The target is CdiI, a ribonuclease toxin immunity protein from an unclassified Chamaesiphon.

Target sequence: MLSPNLFEGIQYDSDPFWVVKEFLNTLSGHYFYWGLNHVTNGQGCGTEHAGCVFPTDGKDEDEEIHDGVYCYYFDDSVVISEEDFRSILKVACERYIFIYPNCVDKKHIQAIIDKMK

Starting minibinder sequence: QDPEVYVRLDRNGDEAIVRAEYAEDAPVEVSDNIFLMLESQYDQLMDELNALGRPTRDQALATIRRILAEN

Co-folded model of the target and the binder:
């Protein structure tokens, strides 16, 4: 609650990727750069009830393989292409910089945004 | 020029989480998990931790201490 959401006004009935946006909202504030560093290296990450799993995350004993990035938020989940995930992630980065224009990690996050072009 | 930052060392399971705030923006008490360093030292720290992948807390702490000792 203390940190603004990266995505607001989510249309749960019509947005097929709302789970991804809610996951990214859980990273807002203190965890954002940590999460960003994982997902830009094709590594999943998660907090208590939300997270993502990349196809290359087969090092856990469950070894589930998905045809894309598996994202979950509580009891909901979705699999999206890495390209679509990256597009949503870019918006999250841009929104983070807008909310926190003086954050210490700004130049690093901007460099990641620039690589997504 | 090279502003000071407070670096906080937290964890998620066995993995270290490192985050920073400019010292002028937040009054932060230095402790066993909070370190004062220059922004340039923080940049070096993050480069080294990212090269490790998923550093443990002990690995991150050792890296922090080494970088601080170089000054």
């Amino acid at each position: 609650m203390l940190s603004p959401n990266l995505f607001e006004g989510i249309q749960y009935d019509s947005d097929p990727f709302w789970v991804v946006k809610e996951f990214l909202n859980t990273l807002s504030g203190h965890y954002f750069y940590w999460g960003l560093n994982h997902v830009t290296n094709g590594q999943g990450c998660g907090t208590e009830h939300a997270g993502c799993v990349f196809p290359t995350d087969g090092k856990d004993e469950d070894e589930e393989i998905h045809d894309g990035v598996y994202c979950y938020y509580f009891d909901d989940s979705v699999v999206i292409s890495e390209e679509d995930f990256r597009s949503i992630l870019k918006v999250a980065c841009e929104r983070y910089i807008f909310i926190y224009p003086n954050c210490v990690d700004k130049k690093h996050i901007q460099a990641i945004i620039d690589k997504m072009k | 020029q090279d502003p000071e930052v407070y670096v906080r060392l937290d964890r998620n399971g066995d993995e270290a989480i490192v985050r920073a705030e400019y010292a002028e923006d937040a009054p932060v008490e230095v402790s066993d998990n909070i370190f004062l360093m220059l922004e340039s030292q923080y940049d070096q720290l993050m480069d080294e931790l990212n090269a490790l992948g998923r550093p443990t807390r002990d690995q991150a702490l050792a890296t922090i201490r080494r970088i601080l000792a170089e000054n």

All structures and binding effects here are computed estimates that only experiments could confirm.

Design 1 makes two swaps, N12Q and E15S, in a loop of the starting binder, which serves as the reference. N12 hydrogen-bonds to the backbone of target G46, while E15 hydrogen-bonds to target W34 and H38 and packs against W34. For this variant, the predicted interface is far worse, with no reliable pose. Lengthening one side chain and shortening the other may put their hydrogen bonds out of register.

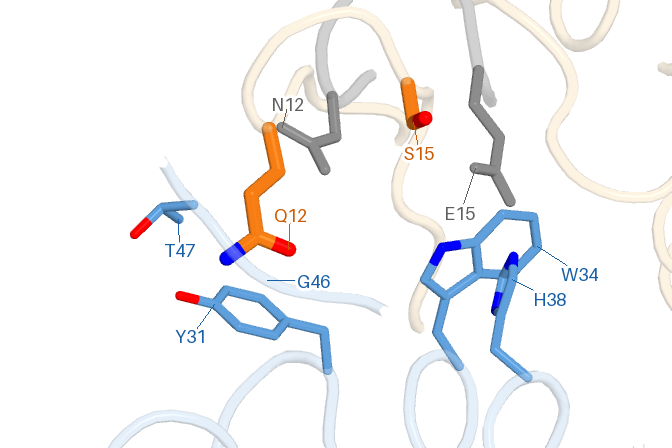
N12Q and E15S near target Y31, W34, H38, G46 and T47, with old side chains gray, new ones orange and target residues blue. Only one of the repeated predictions is pictured each time, with dashes for its possible hydrogen bonds; the discussion ignores those that don't recur across predictions.

Design 2 combines A20G and M46E. Strand residue A20 rests against target V104, and helix residue M46 against target Y33. The variant is predicted to bind far worse and finds no dependable placement. Glycine may loosen the strand, and glutamate brings charge to a greasy contact, so either could be responsible.

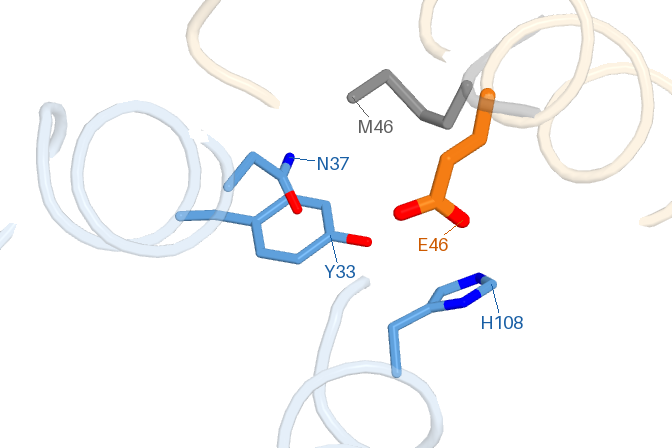
M46E, laid onto the reference pose, near target Y33, N37 and H108.

Design 3 tries E21I, at a strand position that only grazes target V104. Modelled binding is about as strong as in the reference, which stays. I21 makes no lasting contact. Binder D10 and R19 pick up target Y31 and binder Y22 reaches target H30, while A20 leaves target V104, changes that may cancel out.

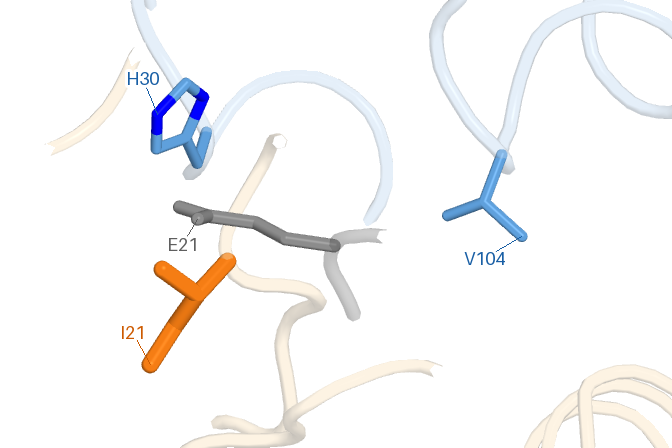
E21I with target H30 and V104.

Design 4 pairs A16I in a loop with E39V in the first helix. The old residues only brush target W34 and V104, respectively. Per the model, the pair probably impairs recognition. I16 still just skims W34 and V39 has no steady partner, while binder E21 gains target H30 and A20 loses V104. These contacts do not clearly explain the decline.

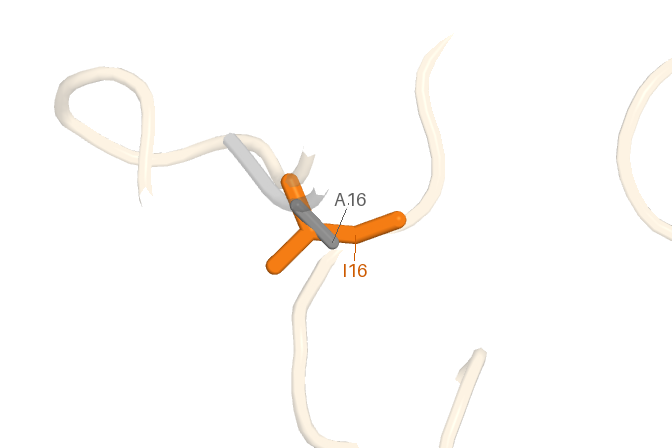
A16I, with no target residue close enough to draw.

Design 5 carries Y22I and Y42A. Both tyrosines, one on a strand and one on the first helix, pack against target V104, and Y42 also packs against and hydrogen-bonds to target D105. In the model, this looks like a far worse binder than the reference, without a convincing pose. Removing both rings probably strips away much of the cover around V104.

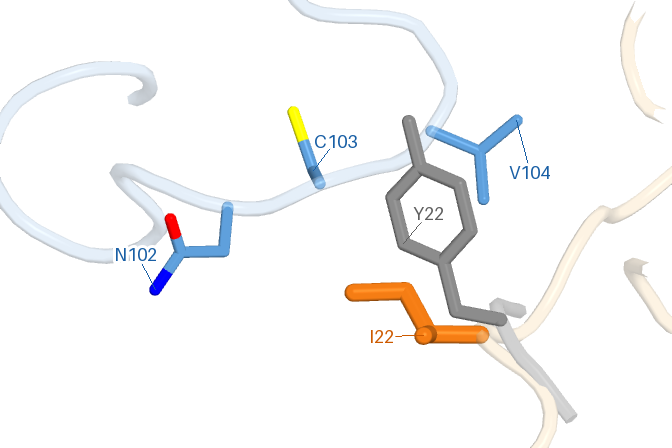
Y22I, laid onto the reference pose, near target N102, C103 and V104.

Design 6 makes R19K and Y22V, on the strand where R19 lies against target H30 and Y22 against V104. According to the prediction, it binds far worse than the reference, and its placement is uncertain. Lysine keeps the charge but lacks arginine's flat end, and valine may be too short to replace a ring.

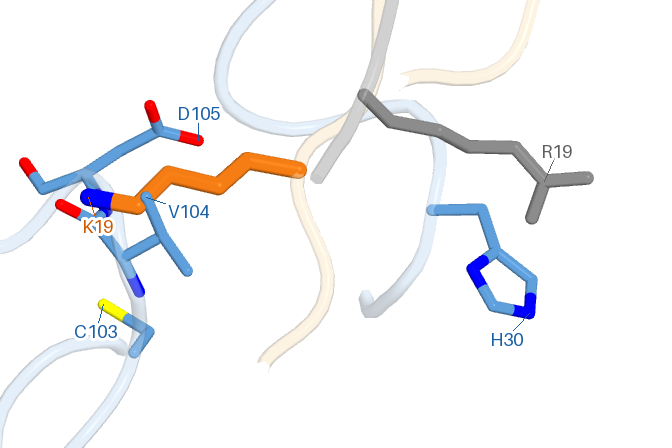
R19K, laid onto the reference pose, near target H30, C103, V104 and D105.

Design 7 combines Y22L and D43S. Y22 covers target V104, while helix residue D43 forms a salt bridge with target K107 and a hydrogen bond with H108. The computed interface is far worse, again with no trustworthy pose. Serine cannot supply the charge pair, and leucine may fit V104 less well than a ring.

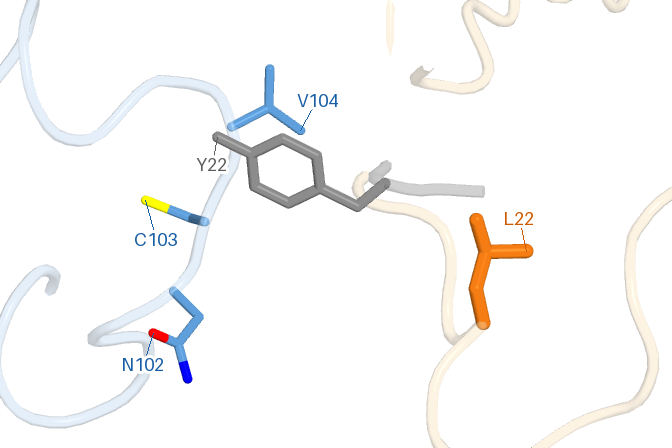
Y22L, laid onto the reference pose, near target N102, C103 and V104.

Design 8 tries N12I and Y42Q, replacing the partners of the target's G46 backbone and its V104 and D105. The variant is expected to bind far worse and does not settle into a clear pose. Isoleucine's side chain cannot hydrogen-bond and glutamine offers less packing surface than tyrosine, so both sites may suffer.

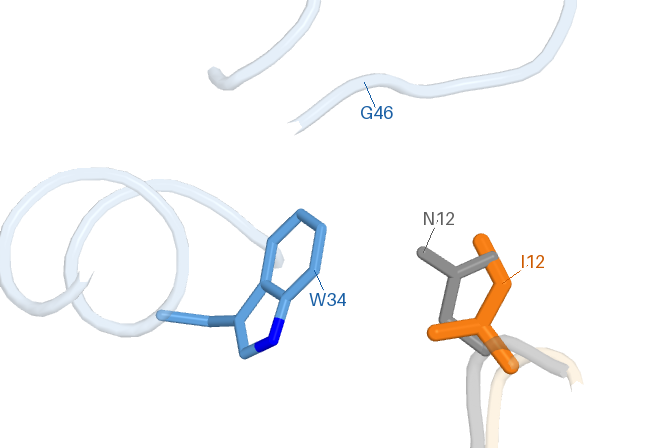
N12I, laid onto the reference pose, near target W34 and G46.

Design 9 pairs D25N in a loop with I34V in the binder's third strand. Neither old residue has a lasting target contact. Predicted binding is stronger than in the reference, and this design takes its place. The new residues also stay clear of the target, so contacts do not explain the gain. Removing a negative charge or adjusting the binder's own packing might contribute.

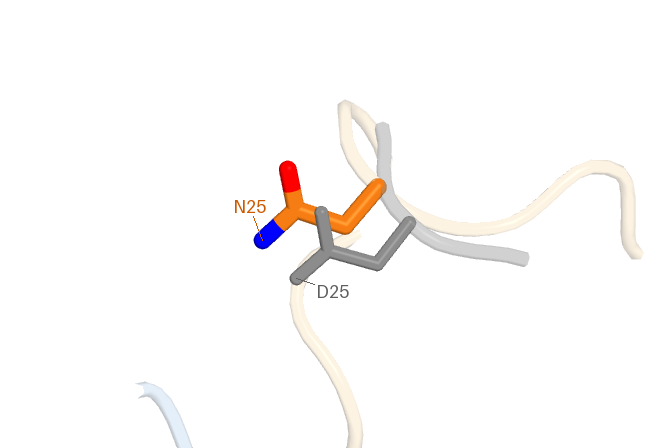
D25N, with no target residue close enough to draw.

Design 10 makes the single swap R19Y. In the current reference, R19 both packs against and hydrogen-bonds to target H30. Per the model, the swap probably enhances recognition, and it is carried forward. Y19 keeps the packing without the hydrogen bond, suggesting that an aromatic face suits this histidine better than a flexible, charged chain.

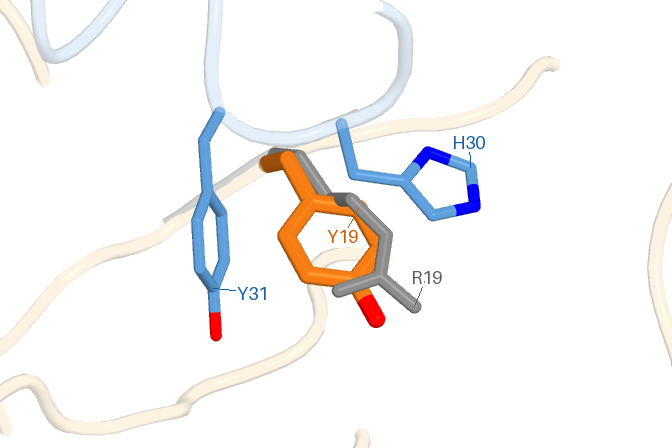
R19Y with target H30 and Y31.

Design 11 combines A16P, at the loop position skimming target W34, with R65Q, in the second helix and without a steady target partner. It looks like a better binder in the model and becomes the reference. Neither new residue adds a contact. However, binder Y19 gains target Y31, and E21 packs against and hydrogen-bonds to target H30, while A20 and R54 lose their packing on target V104 and H38. Proline may stiffen the loop, though its effect cannot be separated from that of R65Q.

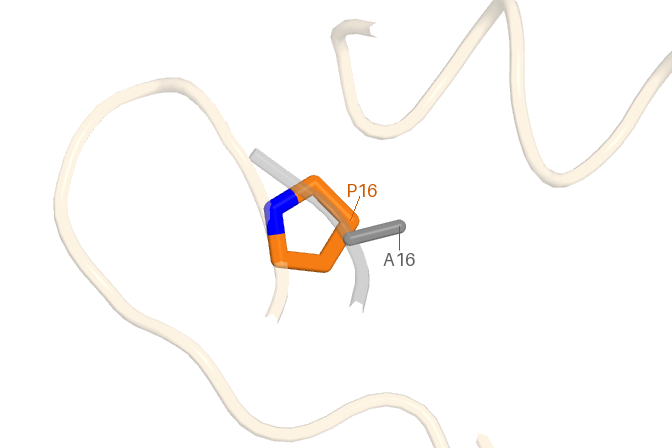
A16P, with no target residue close enough to draw.

Design 12 carries N12S and M46F, replacing the hydrogen-bond partner of target G46 and the methionine on target Y33. According to the prediction, it binds far worse than the reference. F46 spreads across target Y33, W34 and N37, and binder E39 gains a salt bridge with target K107. But S12 loses G46, Y19 leaves target Y31 and E21 leaves H30. The added contacts apparently cannot repay these losses.

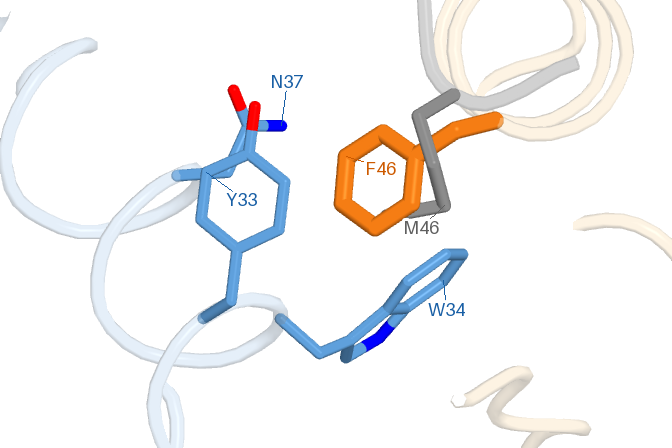
M46F with target Y33, W34 and N37.

Design 13 makes the strand swaps I17K and E21D. I17 packs against target Y31 and W34, and E21 engages H30. The predicted interface is far worse. K17 still touches both rings, but D21 hardly reaches H30. Despite some new packing elsewhere, binder N12 loses its bond to target G46 and R54 its salt bridge with target D57. A charge in the aromatic patch, a shortened acid, or both may shift the binder.

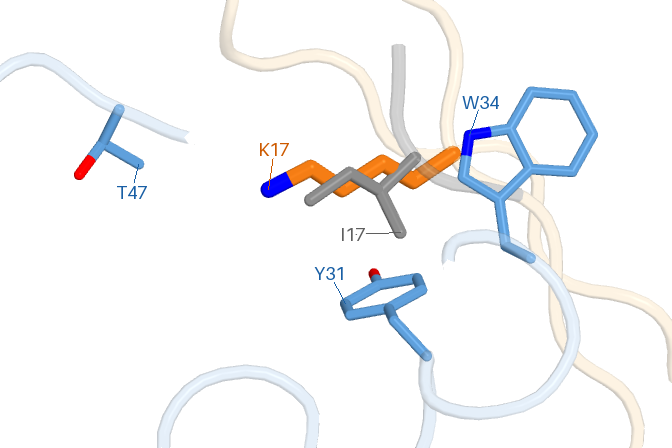
I17K with target Y31, W34 and T47.

Design 14 tries E15Q and M46Q, where E15 hydrogen-bonds to target W34 and H38 and M46 lies on Y33. The variant is predicted to bind worse. Q15 keeps its packing on W34 and adds target C45, but its hydrogen bonds move to the backbone of target G44 and G46. Q46 still meets Y33, and binder D10 loses its packing on target Y31. The new bonds may be a poor trade, or the more polar Q46 may suit Y33 less.

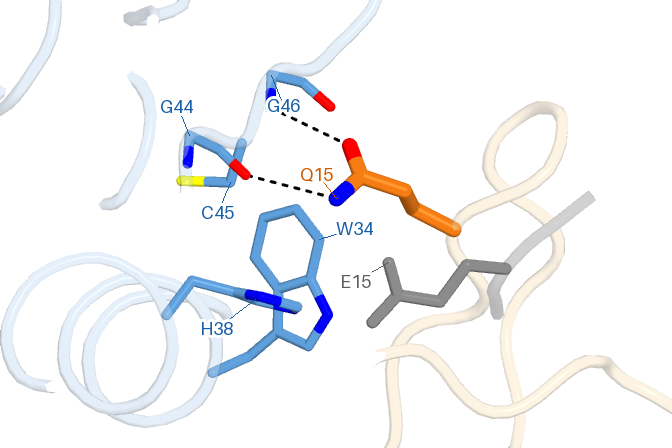
E15Q with target W34, H38, G44, C45 and G46.

Design 15 pairs the strand swaps D10L and Y19R. D10 hydrogen-bonds to and packs against target Y31, while Y19 spans H30 and Y31. Modelled binding is far weaker than in the reference. Both new residues touch H30 rather than Y31, and binder E21 loses H30. Giving up these Y31 contacts is a plausible cause, consistent with the earlier preference for tyrosine at 19.

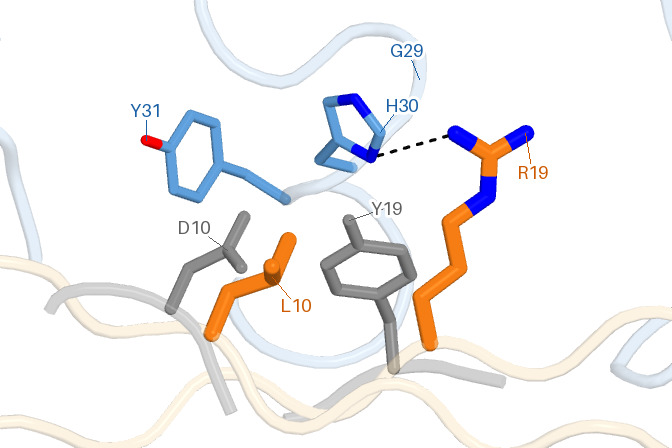
Y19R and D10L with target G29, H30 and Y31.

Design 16 combines Y42G and M46F on the first helix, whose old side chains meet target V104 and D105, and Y33, respectively. Per the model, the pair probably impairs recognition severely, leaving no credible pose. Design 12 retained a pose with F46, which casts suspicion on glycine, a swap that removes the ring and may weaken the helix.

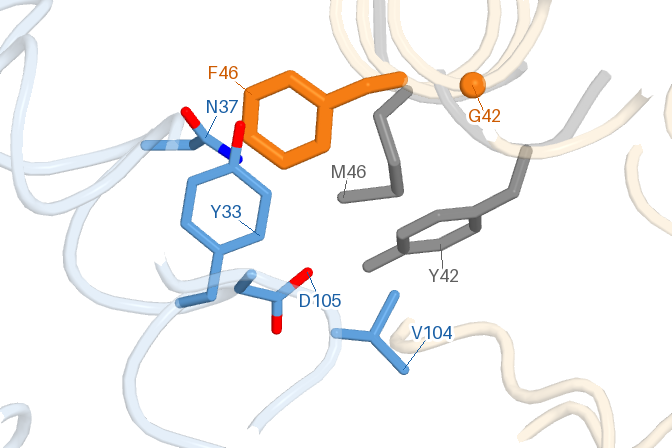
Y42G and M46F, laid onto the reference pose, near target Y33, N37, V104 and D105.

Design 17 makes V5I and I17L, at strand positions touching target V104 and the target's Y31 and W34 rings, respectively. It looks like a far worse binder in the model. I5 keeps V104, but L17 holds only Y31. Binder P16 and V18 move against W34, while E15 loses both W34 and H38. Even a change in branching may be enough to rearrange this patch, though V5I could contribute.

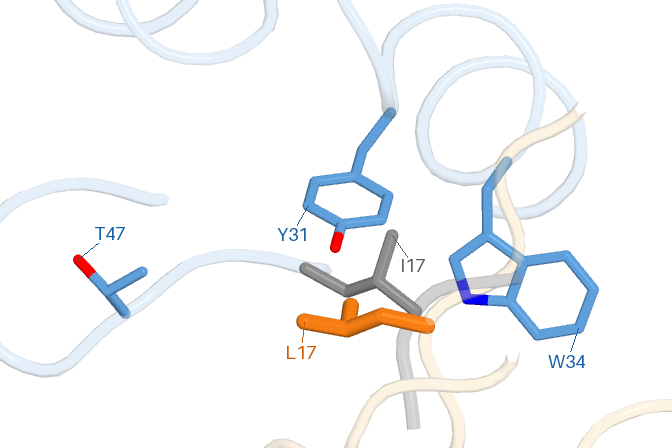
I17L with target Y31, W34 and T47.

Design 18 carries Y42W and D43T, replacing the neighbors that hold target V104 and D105, and K107 and H108. According to the prediction, it binds far worse than the reference. W42 keeps a hydrogen bond to D105 but loses the packing, and T43 only grazes H108. The target W34 hydrogen bond also passes from binder E15 to the P16 backbone. The lost packing and salt bridge probably both matter.

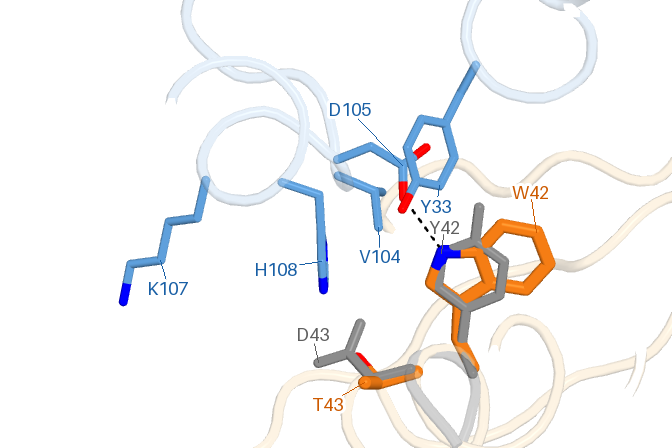
Y42W and D43T with target Y33, V104, D105, K107 and H108.

The best overall is design 11, which carries A16P, R19Y, D25N, I34V and R65Q. It has a confidently modelled interface and is predicted to bind far better than the start.

Final sequence: QDPEVYVRLDRNGDEPIVYAEYAENAPVEVSDNVFLMLESQYDQLMDELNALGRPTRDQALATIQRILAEN

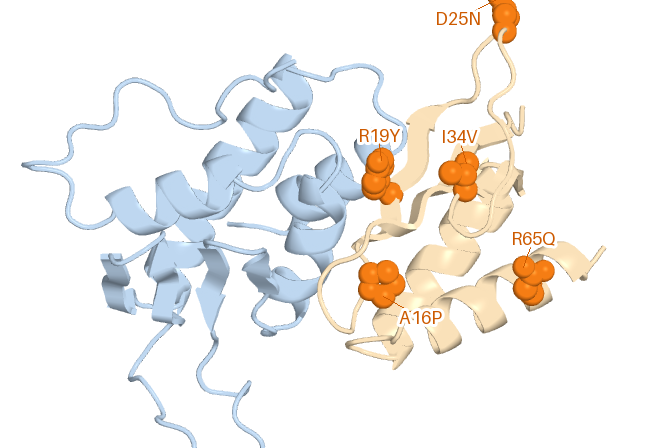
The final complex, with the target pale blue, the binder pale orange and side chains that differ from the start as orange spheres.

The predictions favor a binder that covers the target's H30, Y31 and W34 rings, using tyrosine at 19 and isoleucine at 17, with D10 and E21 adding hydrogen bonds. Around target V104 and D105 they favor tyrosines at binder 22 and 42, beside V5, with aspartate at 43 facing target K107 and H108 and methionine at 46 on target Y33. Polar anchors complete the interface: N12 to the target G46 backbone, E15 to target W34 and H38, N50 to target N37, and R54 to target G44 and D57.

They disfavor shrinking the tyrosines, removing the acids at 15 and 43, altering N12, or placing charge against Y33 or the Y31 and W34 pair. Most of these warnings rest on paired swaps, so individual blame is uncertain. Only R19Y shows a predicted gain on its own, and the other retained swaps lie at the edge of the interface or outside it.